Scientist: The target is a SpaA isopeptide-forming pilin-related protein from Prolixibacteraceae: MKRFNLIAVLTLVLSIWSCTDEEYVKPAPQLQIAVISKYLTPIDGANVTLYNTENDLLMKTDPISTLQTDQAGQALFENLEEQRYFFYVEKDGLDNTSDVAATKNAIETGQRFEVVVKIATPIEY

The starting nanobody, numbered sequentially along its chain, is: QVQLVESGGGLVQAGGSLRLSCAASGSRSWIPAMGWYRQAPGKQRELVAAILSNGEIQYADSVKGRFTLSRDNAKNTVYLQMNSLKPEDTAVYYCNVLAGTQYWGQGTQVTVSS

Backbone model:
Amino acid sequence: MKRFNLIAVLTLVLSIWSCTDEEYVKPAPQLQIAVISKYLTPIDGANVTLYNTENDLLMKTDPISTLQTDQAGQALFENLEEQRYFFYVEKDGLDNTSDVAATKNAIETGQRFEVVVKIATPIEY
Amino acid sequence: QVQLVESGGGLVQAGGSLRLSCAASGSRSWIPAMGWYRQAPGKQRELVAAILSNGEIQYADSVKGRFTLSRDNAKNTVYLQMNSLKPEDTAVYYCNVLAGTQYWGQGTQVTVSS
């Protein structure tokens, strides 16, 4: 019995099946933070530190990473998880204690979340 | 490379209304903030109103309740509705867009006569 054509067809079918899933890969969540003054000017060189939880932010424990904003006042965090993120932003004695310090919701795969953060004179408790 | 197209200025009597618009075009950079500044003769440029990409709006105290800022995100356009205009609102109004850096419009004259 000549089964060569069956083996060749099976090999071709397997090759076709293996190529379809590689055309669509969503990137991991990204968080882009723009840092501005109270006059809406971009802040170059601000330190942006991410935390997993509000408690870690408040205590400044177990930071995920720190980036500095560029000349546009922006920092981009890549390869994140699907969760809420908390952040501390500071430069030259100004910080974000009087403004936003977290994503509103969990960030999602395939999306770049964009947050504007103002820095000003720190708030004490 | 952001280009700004301003319109809507002019001469109006006190108590009147004007609507300014500013459309930002060019680079597809994220625009964290857009708004309006003004400068009267002999005075420094001051913030009038600005809207952040999250929808937060700030107004100068002198215009609260009279001016309303809105943004059409699909068109990257801001509108400043100016009601109950006063002679002290007379100034050159500048569109301001934060997109990598601050971009400024040419300015549009608003004149409020008594």
């Amino acid at each position: 019995m000549k089964r060569f054509n069956l083996i060749a067809v099976l090999t071709l079918v397997l090759s076709i099946w293996s190529c379809t899933d590689e055309e669509y890969v969503k990137p991991a969540p990204q968080l882009q933070i723009a840092v501005i003054s109270k006059y809406l000017t971009p802040i170059d060189g601000a330190n942006v530190t991410l935390y997993n939880t509000e408690n870690d932010l408040l205590m400044k424990t177990d930071p995920i990473s720190t980036l500095q904003t560029d000349q546009a006042g922006q920092a981009l965090f890549e390869n994140l998880e699907e969760q809420r993120y908390f952040f501390y932003v500071e430069k030259d004695g100004l910080d974000n204690t009087s403004d936003v310090a977290a994503t509103k919701n969990a960030i999602e795969t395939g999306q770049r979340f964009e947050v504007v953060v103002k820095i000003a004179t720190p708030i004490e408790y | 490379q952001v280009q700004l197209v301003e319109s809507g200025g002019g001469l109006v009597q006190a108590g009147g209304s004007l609507r300014l618009s500013c459309a930002a075009s060019g680079s597809r950079s994220w625009i964290p903030a857009m708004g309006w500044y003004r400068q009267a003769p002999g005075k420094q440029r001051e913030l009038v109103a600005a809207i952040l990409s999250n929808g937060e709006i700030q107004y100068a105290d002198s215009v609260k309740g009279r001016f309303t800022l809105s943004r059409d995100n699909a068109k990257n356009t801001v509108y400043l509705q100016m009601n109950s205009l006063k002679p002290e609102d007379t100034a050159v109004y500048y569109c301001n867009v934060l997109a990598g850096t601050q971009y400024w419009g040419q300015g549009t004259q608003v004149t409020v006569s008594s």

Colleague: All the structures and outcomes we discuss are computed predictions, plausible but unconfirmed by measurement.

Scientist: The first design combines S53A in the nanobody's CDR2 with G100R in CDR3. What do the original residues touch?

Colleague: That is unclear, because the starting nanobody cannot be placed reliably on the target. The pair is predicted to be deleterious. Its placement is also uncertain, so contacts offer no explanation.

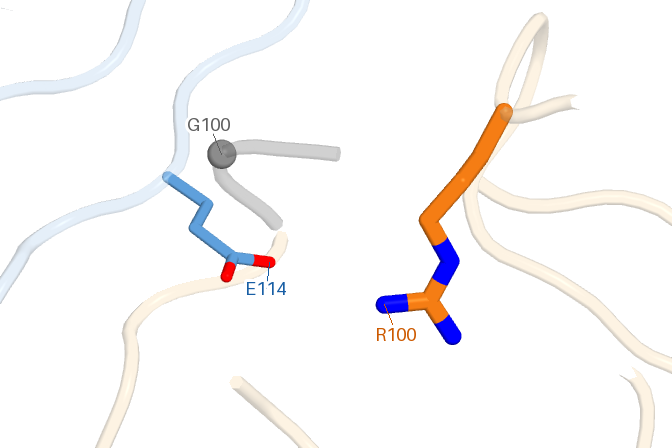
G100R near target E114, with the binders superimposed, the old side chain gray, the new one orange and target residues blue. Each close-up shows one of several predicted models, with close polar atoms joined by dashes; a bond that most other predictions lack is treated as absent in the text.

Scientist: What about S53A alone?

Colleague: The serine's partners are unknown, and removing its hydroxyl is predicted to be deleterious. There is still no dependable pose to interpret.

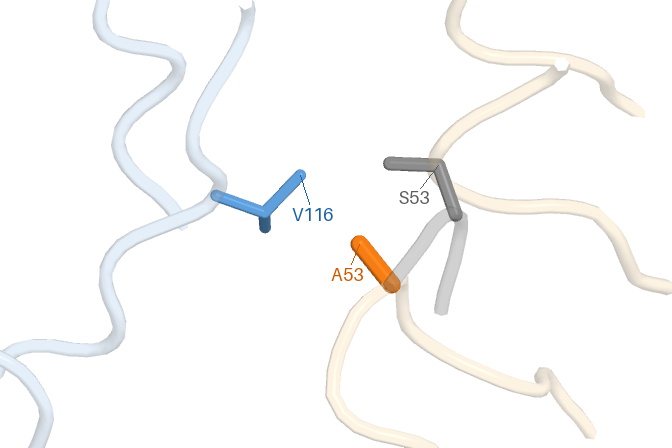
S53A beside target V116.

Scientist: And W30Y in CDR1 together with S53G?

Colleague: Neither original residue has contacts I can trust. This pair is predicted to be deleterious too, with the docking unresolved, so the starting sequence remains the running best.

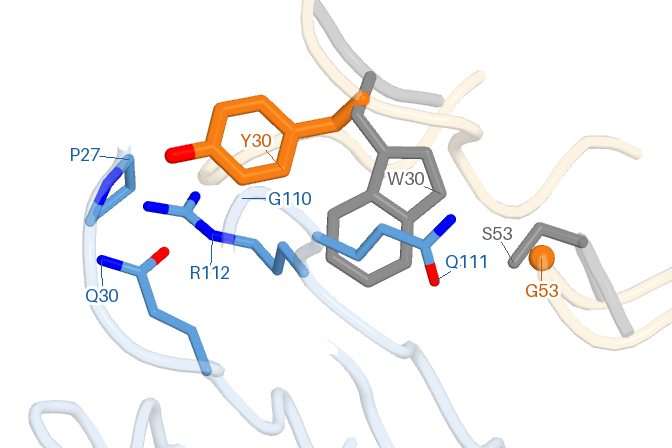
W30Y and S53G on superimposed binders, with target P27, Q30, G110, Q111 and R112.

Scientist: Suppose W30F comes with G55D in CDR2.

Colleague: Again the old contacts are unknown. The combination is predicted to be beneficial and becomes the running best. A clear pose emerges, with binder F30 against target Q32, A34, E114 and V115, while binder D55 makes no lasting contact. A flat phenyl ring may suit that strand surface, though this design cannot separate the two mutations.

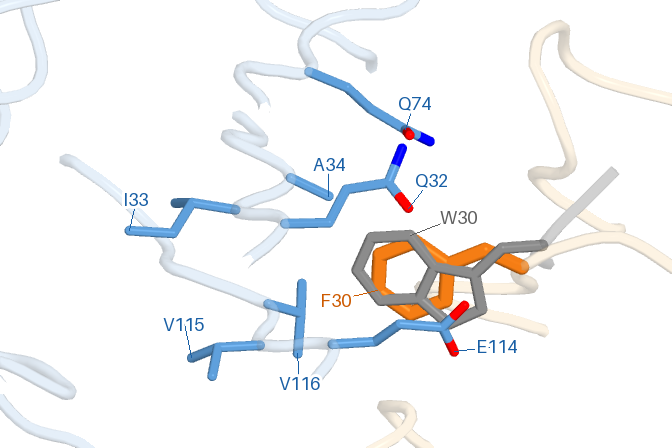
W30F among target Q32, A34, E114, V115 and their neighbors.

Scientist: Building on that, what does R28L do in CDR1?

Colleague: The arginine has no consistent partner on the target. Leucine is predicted to be beneficial and is kept. It finds no partner either, so the contacts leave this gain unexplained.

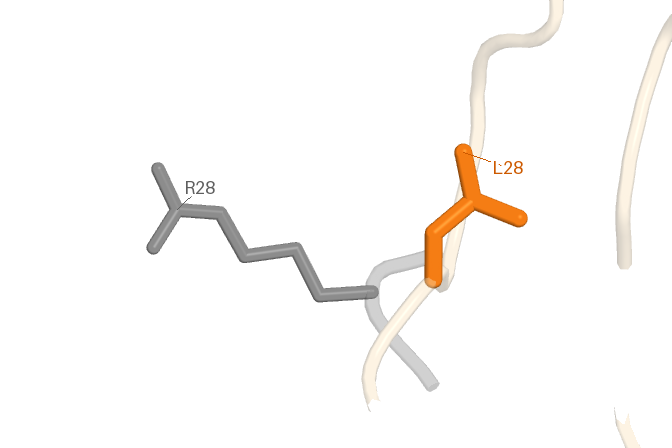
R28L, with no target residue near enough to draw.

Scientist: How does L52W fare in CDR2?

Colleague: The leucine rests against target I36 and L40. Tryptophan is predicted to be strongly deleterious, and the pose becomes uncertain. Both side chains are hydrophobic, so the likely problem is fitting a bulky, rigid indole where leucine sits.

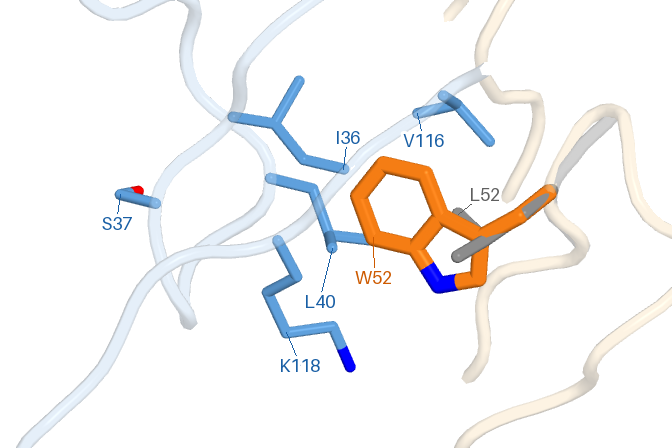
L52W on superimposed binders, with target I36, S37, L40, V116 and K118.

Scientist: What if F30W restores the original tryptophan?

Colleague: In the running best, the phenylalanine lies on target A34 and E114. The reversal is predicted to be deleterious. Yet tryptophan reaches target Q32 and V115 as well, and binder A50 gains contact with target L40, so lost contact is not the explanation. The smaller ring may simply fit better, and it stays.

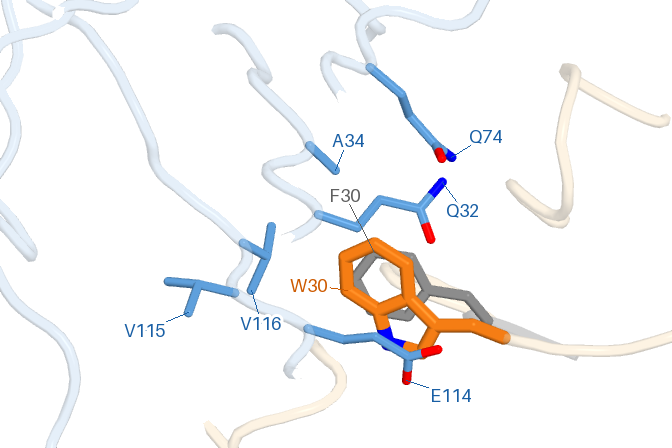
F30W with target Q32, A34, Q74, E114, V115 and V116.

Scientist: Nearby in CDR1, what about P32S?

Colleague: The proline sits against target A34 and V116. Serine is predicted to be strongly deleterious, leaving no reliable placement. A small polar side chain probably covers these nonpolar residues poorly.

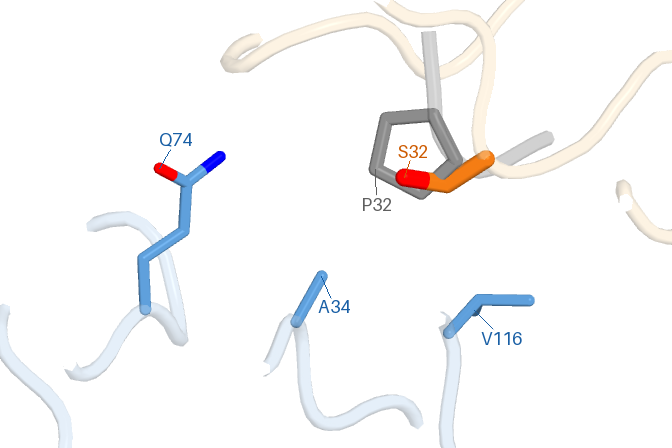
P32S near target A34, Q74 and V116.

Scientist: What happens with G100R on its own?

Colleague: The glycine only grazes target A72 and Q74. Here arginine is predicted to be beneficial, and it joins the running best. It forms a salt bridge with target D70, lies against A72 and hydrogen-bonds to Q74, while binder F30 regains target Q32 and V115. Its reach and positive charge seem well matched to this patch. Its earlier appearance was alongside S53A, in a nanobody without a settled pose, so context probably matters.

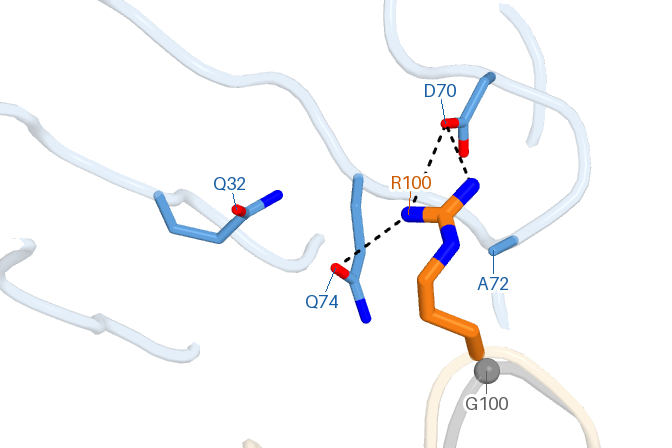
G100R with target Q32, D70, A72 and Q74.

Scientist: How about Q58G in CDR2 with R100Y?

Colleague: The glutamine hydrogen-bonds to target K118 and the backbone of K38, and leans on L40. The arginine engages target D70, A72 and Q74. Replacing both is predicted to be strongly deleterious, with no trustworthy pose. Glycine lacks the amide and tyrosine lacks the charge, so either loss could be responsible.

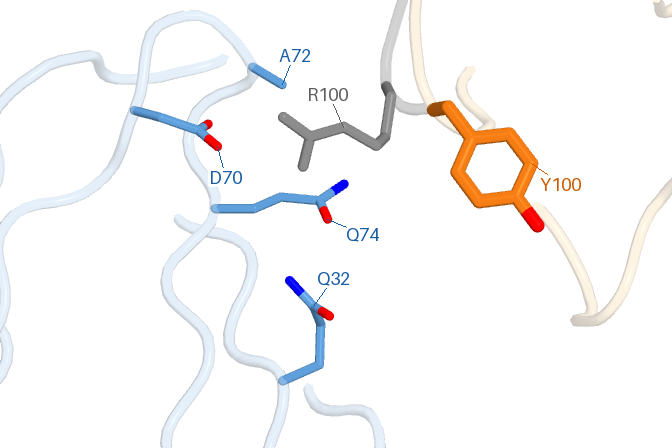
R100Y on superimposed binders, with target Q32, D70, A72 and Q74.

Scientist: And F30L combined with L52I?

Colleague: The phenylalanine covers target Q32, A34, E114 and V115, and the leucine meets target I36 and L40. Together the mutations are predicted to be strongly deleterious, and the docking becomes ambiguous. Both positions remain hydrophobic, which suggests that shape matters at one or both.

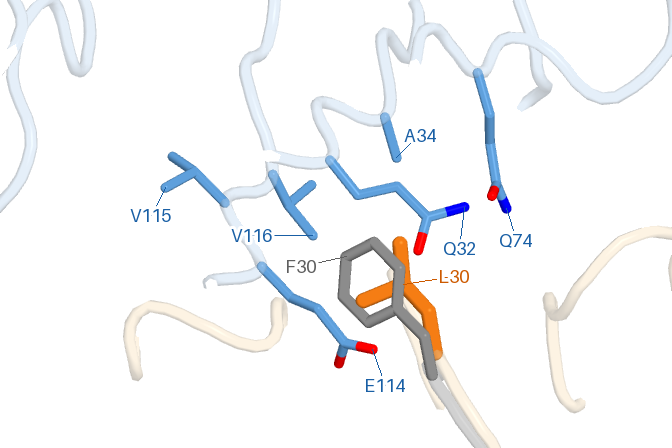
F30L among target Q32, A34, Q74, E114, V115 and V116.

Scientist: What does P32V do?

Colleague: The proline still contacts target A34 and V116. Valine is predicted to be beneficial and is carried forward. It touches the same two residues, perhaps fitting them more snugly or relaxing the loop's backbone. Since serine also removes the proline ring, backbone freedom alone seems insufficient without a nonpolar side chain.

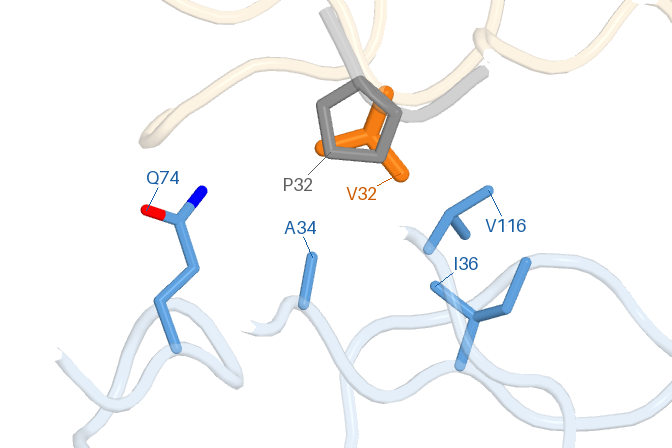
P32V beside target A34, I36, Q74 and V116.

Scientist: In CDR3, what about Q102D?

Colleague: The glutamine makes no persistent contact with the target. This mutation is predicted to be neutral. Aspartate also stays unengaged, which probably explains why the added charge matters little. The running best keeps glutamine.

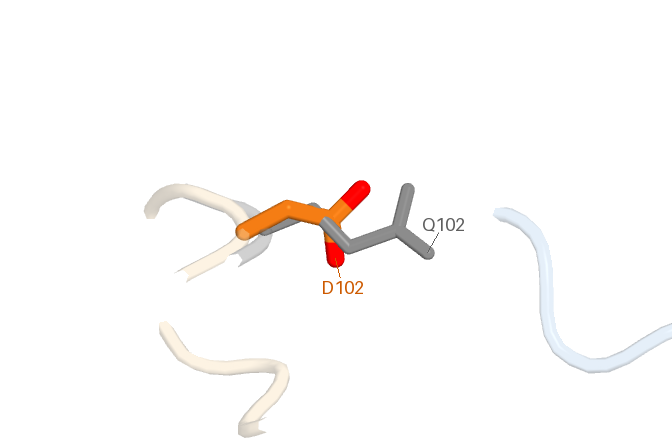
Q102D, with no target residue close enough to show.

Scientist: How does S53W turn out?

Colleague: The serine just brushes target V116. Tryptophan is predicted to be strongly deleterious. It does press against V116, as binder F30 now does. Binder V32 shifts from target A34 to I36, and binder A99 gains a backbone hydrogen bond to target Q74. However, binder L52 loses target I36 and binder N54 loses target V116. The large ring appears to win its contact by displacing useful neighbors.

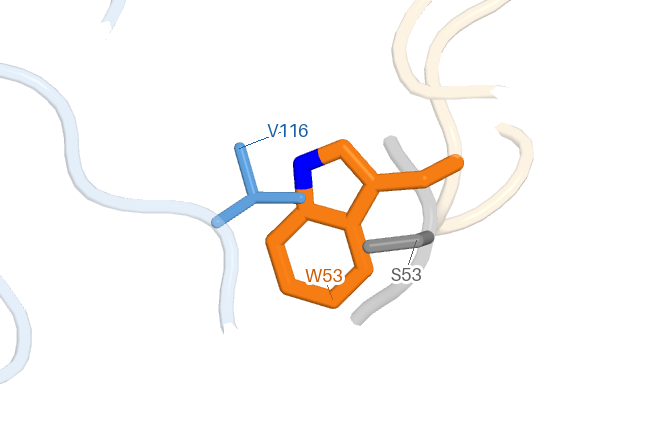
S53W next to target V116.

Scientist: What about L98N in CDR3?

Colleague: The leucine rests on target P42. Asparagine is predicted to be strongly deleterious, and it only skims target I36, L40, P42 and A72. Binder F30, A99 and Q102 pick up contacts, but L52, N54 and R100 lose their packing against target I36, V116 and A72, respectively. A polar amide probably suits this nonpolar patch poorly and unsettles the wider interface.

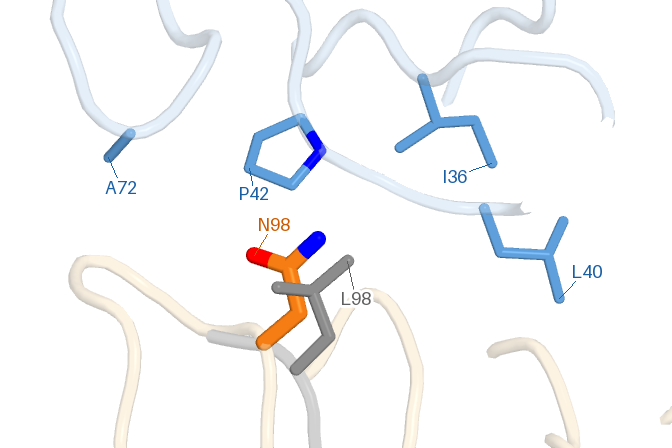
L98N with target I36, L40, P42 and A72.

Scientist: Suppose Q58L is paired with A99K.

Colleague: The glutamine touches target L40 and hydrogen-bonds to K118 and the K38 backbone, while the alanine scarcely reaches target Q74. This design is predicted to be deleterious. Leucine keeps the L40 contact but cannot make those hydrogen bonds, and the new lysine merely grazes Q74. Binder F30 also trades target V115 for V116, which binder N54 releases. The missing hydrogen bonds are a plausible cause, although A99K could contribute.

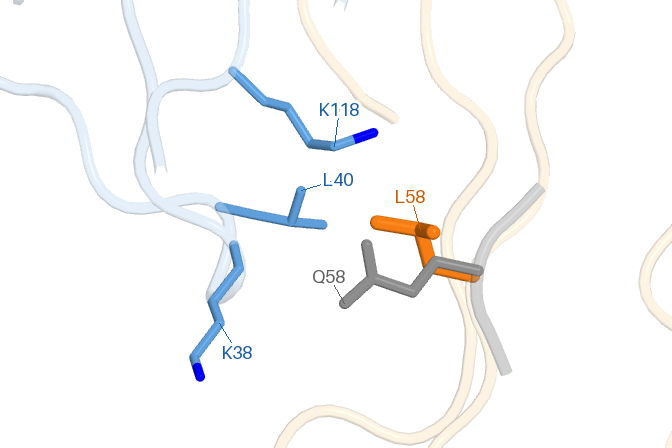
Q58L near target K38, L40 and K118.

Scientist: And F30V with S53F?

Colleague: The original ring spans target Q32, A34, E114 and V115, and the serine lightly touches target V116. The pair is predicted to be strongly deleterious, and no dependable pose remains. Valine may cover too little surface, or the new phenylalanine may crowd CDR2; their effects cannot be separated.

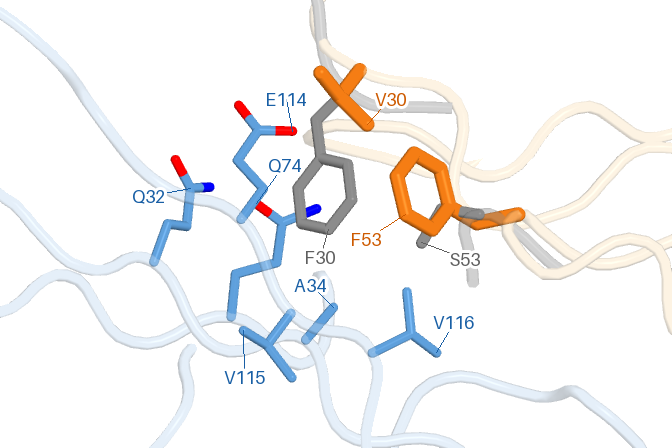
F30V and S53F with target Q32, A34, Q74, E114, V115 and V116.

Scientist: Which design is best overall?

Colleague: The one carrying R28L, W30F, P32V, G55D and G100R. Relative to the start, that set is predicted to be strongly beneficial, with a confidently modelled interface. Its sequence is: QVQLVESGGGLVQAGGSLRLSCAASGSLSFIVAMGWYRQAPGKQRELVAAILSNDEIQYADSVKGRFTLSRDNAKNTVYLQMNSLKPEDTAVYYCNVLARTQYWGQGTQVTVSS

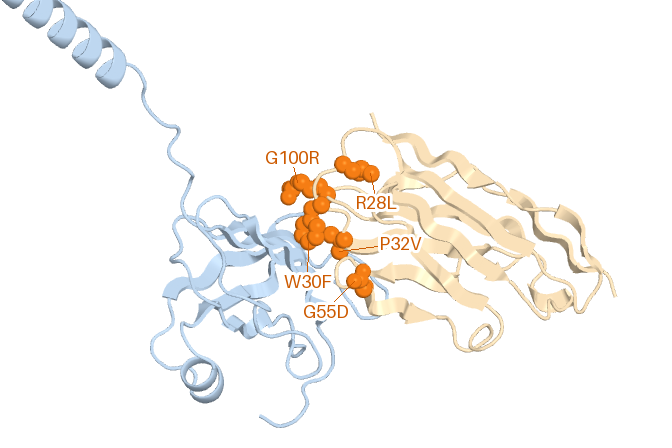
The whole final complex, with the target pale blue, the binder pale orange and the side chains that differ from the start as orange spheres.

Scientist: So what does this target want from a binder?

Colleague: The predictions favor closely fitting nonpolar side chains supported by specific polar contacts. In CDR1, that means a phenyl ring at position 30 over target Q32, A34, E114 and V115, and valine at 32 against target A34 and V116. Leucines suit binder position 52, on target I36 and L40, and position 98, on target P42.

For polar contacts, they favor arginine at 100, reaching target D70 and Q74, and probably glutamine at 58, bonding to target K118 and the K38 backbone, though that position changes only in paired mutations. Binder framework residue L47 meets target L40, binder N54 meets target V116, and binder E56 forms a salt bridge with target K118 while lying near the like-charged D99. No mutation tests those three.

The predictions argue against tryptophan at binder positions 30, 52 and 53, and against small polar residues at 32 and 98. Serine is preferred at 53 among the residues tried. Extra contact alone is a poor guide, especially when it costs neighboring residues their packing.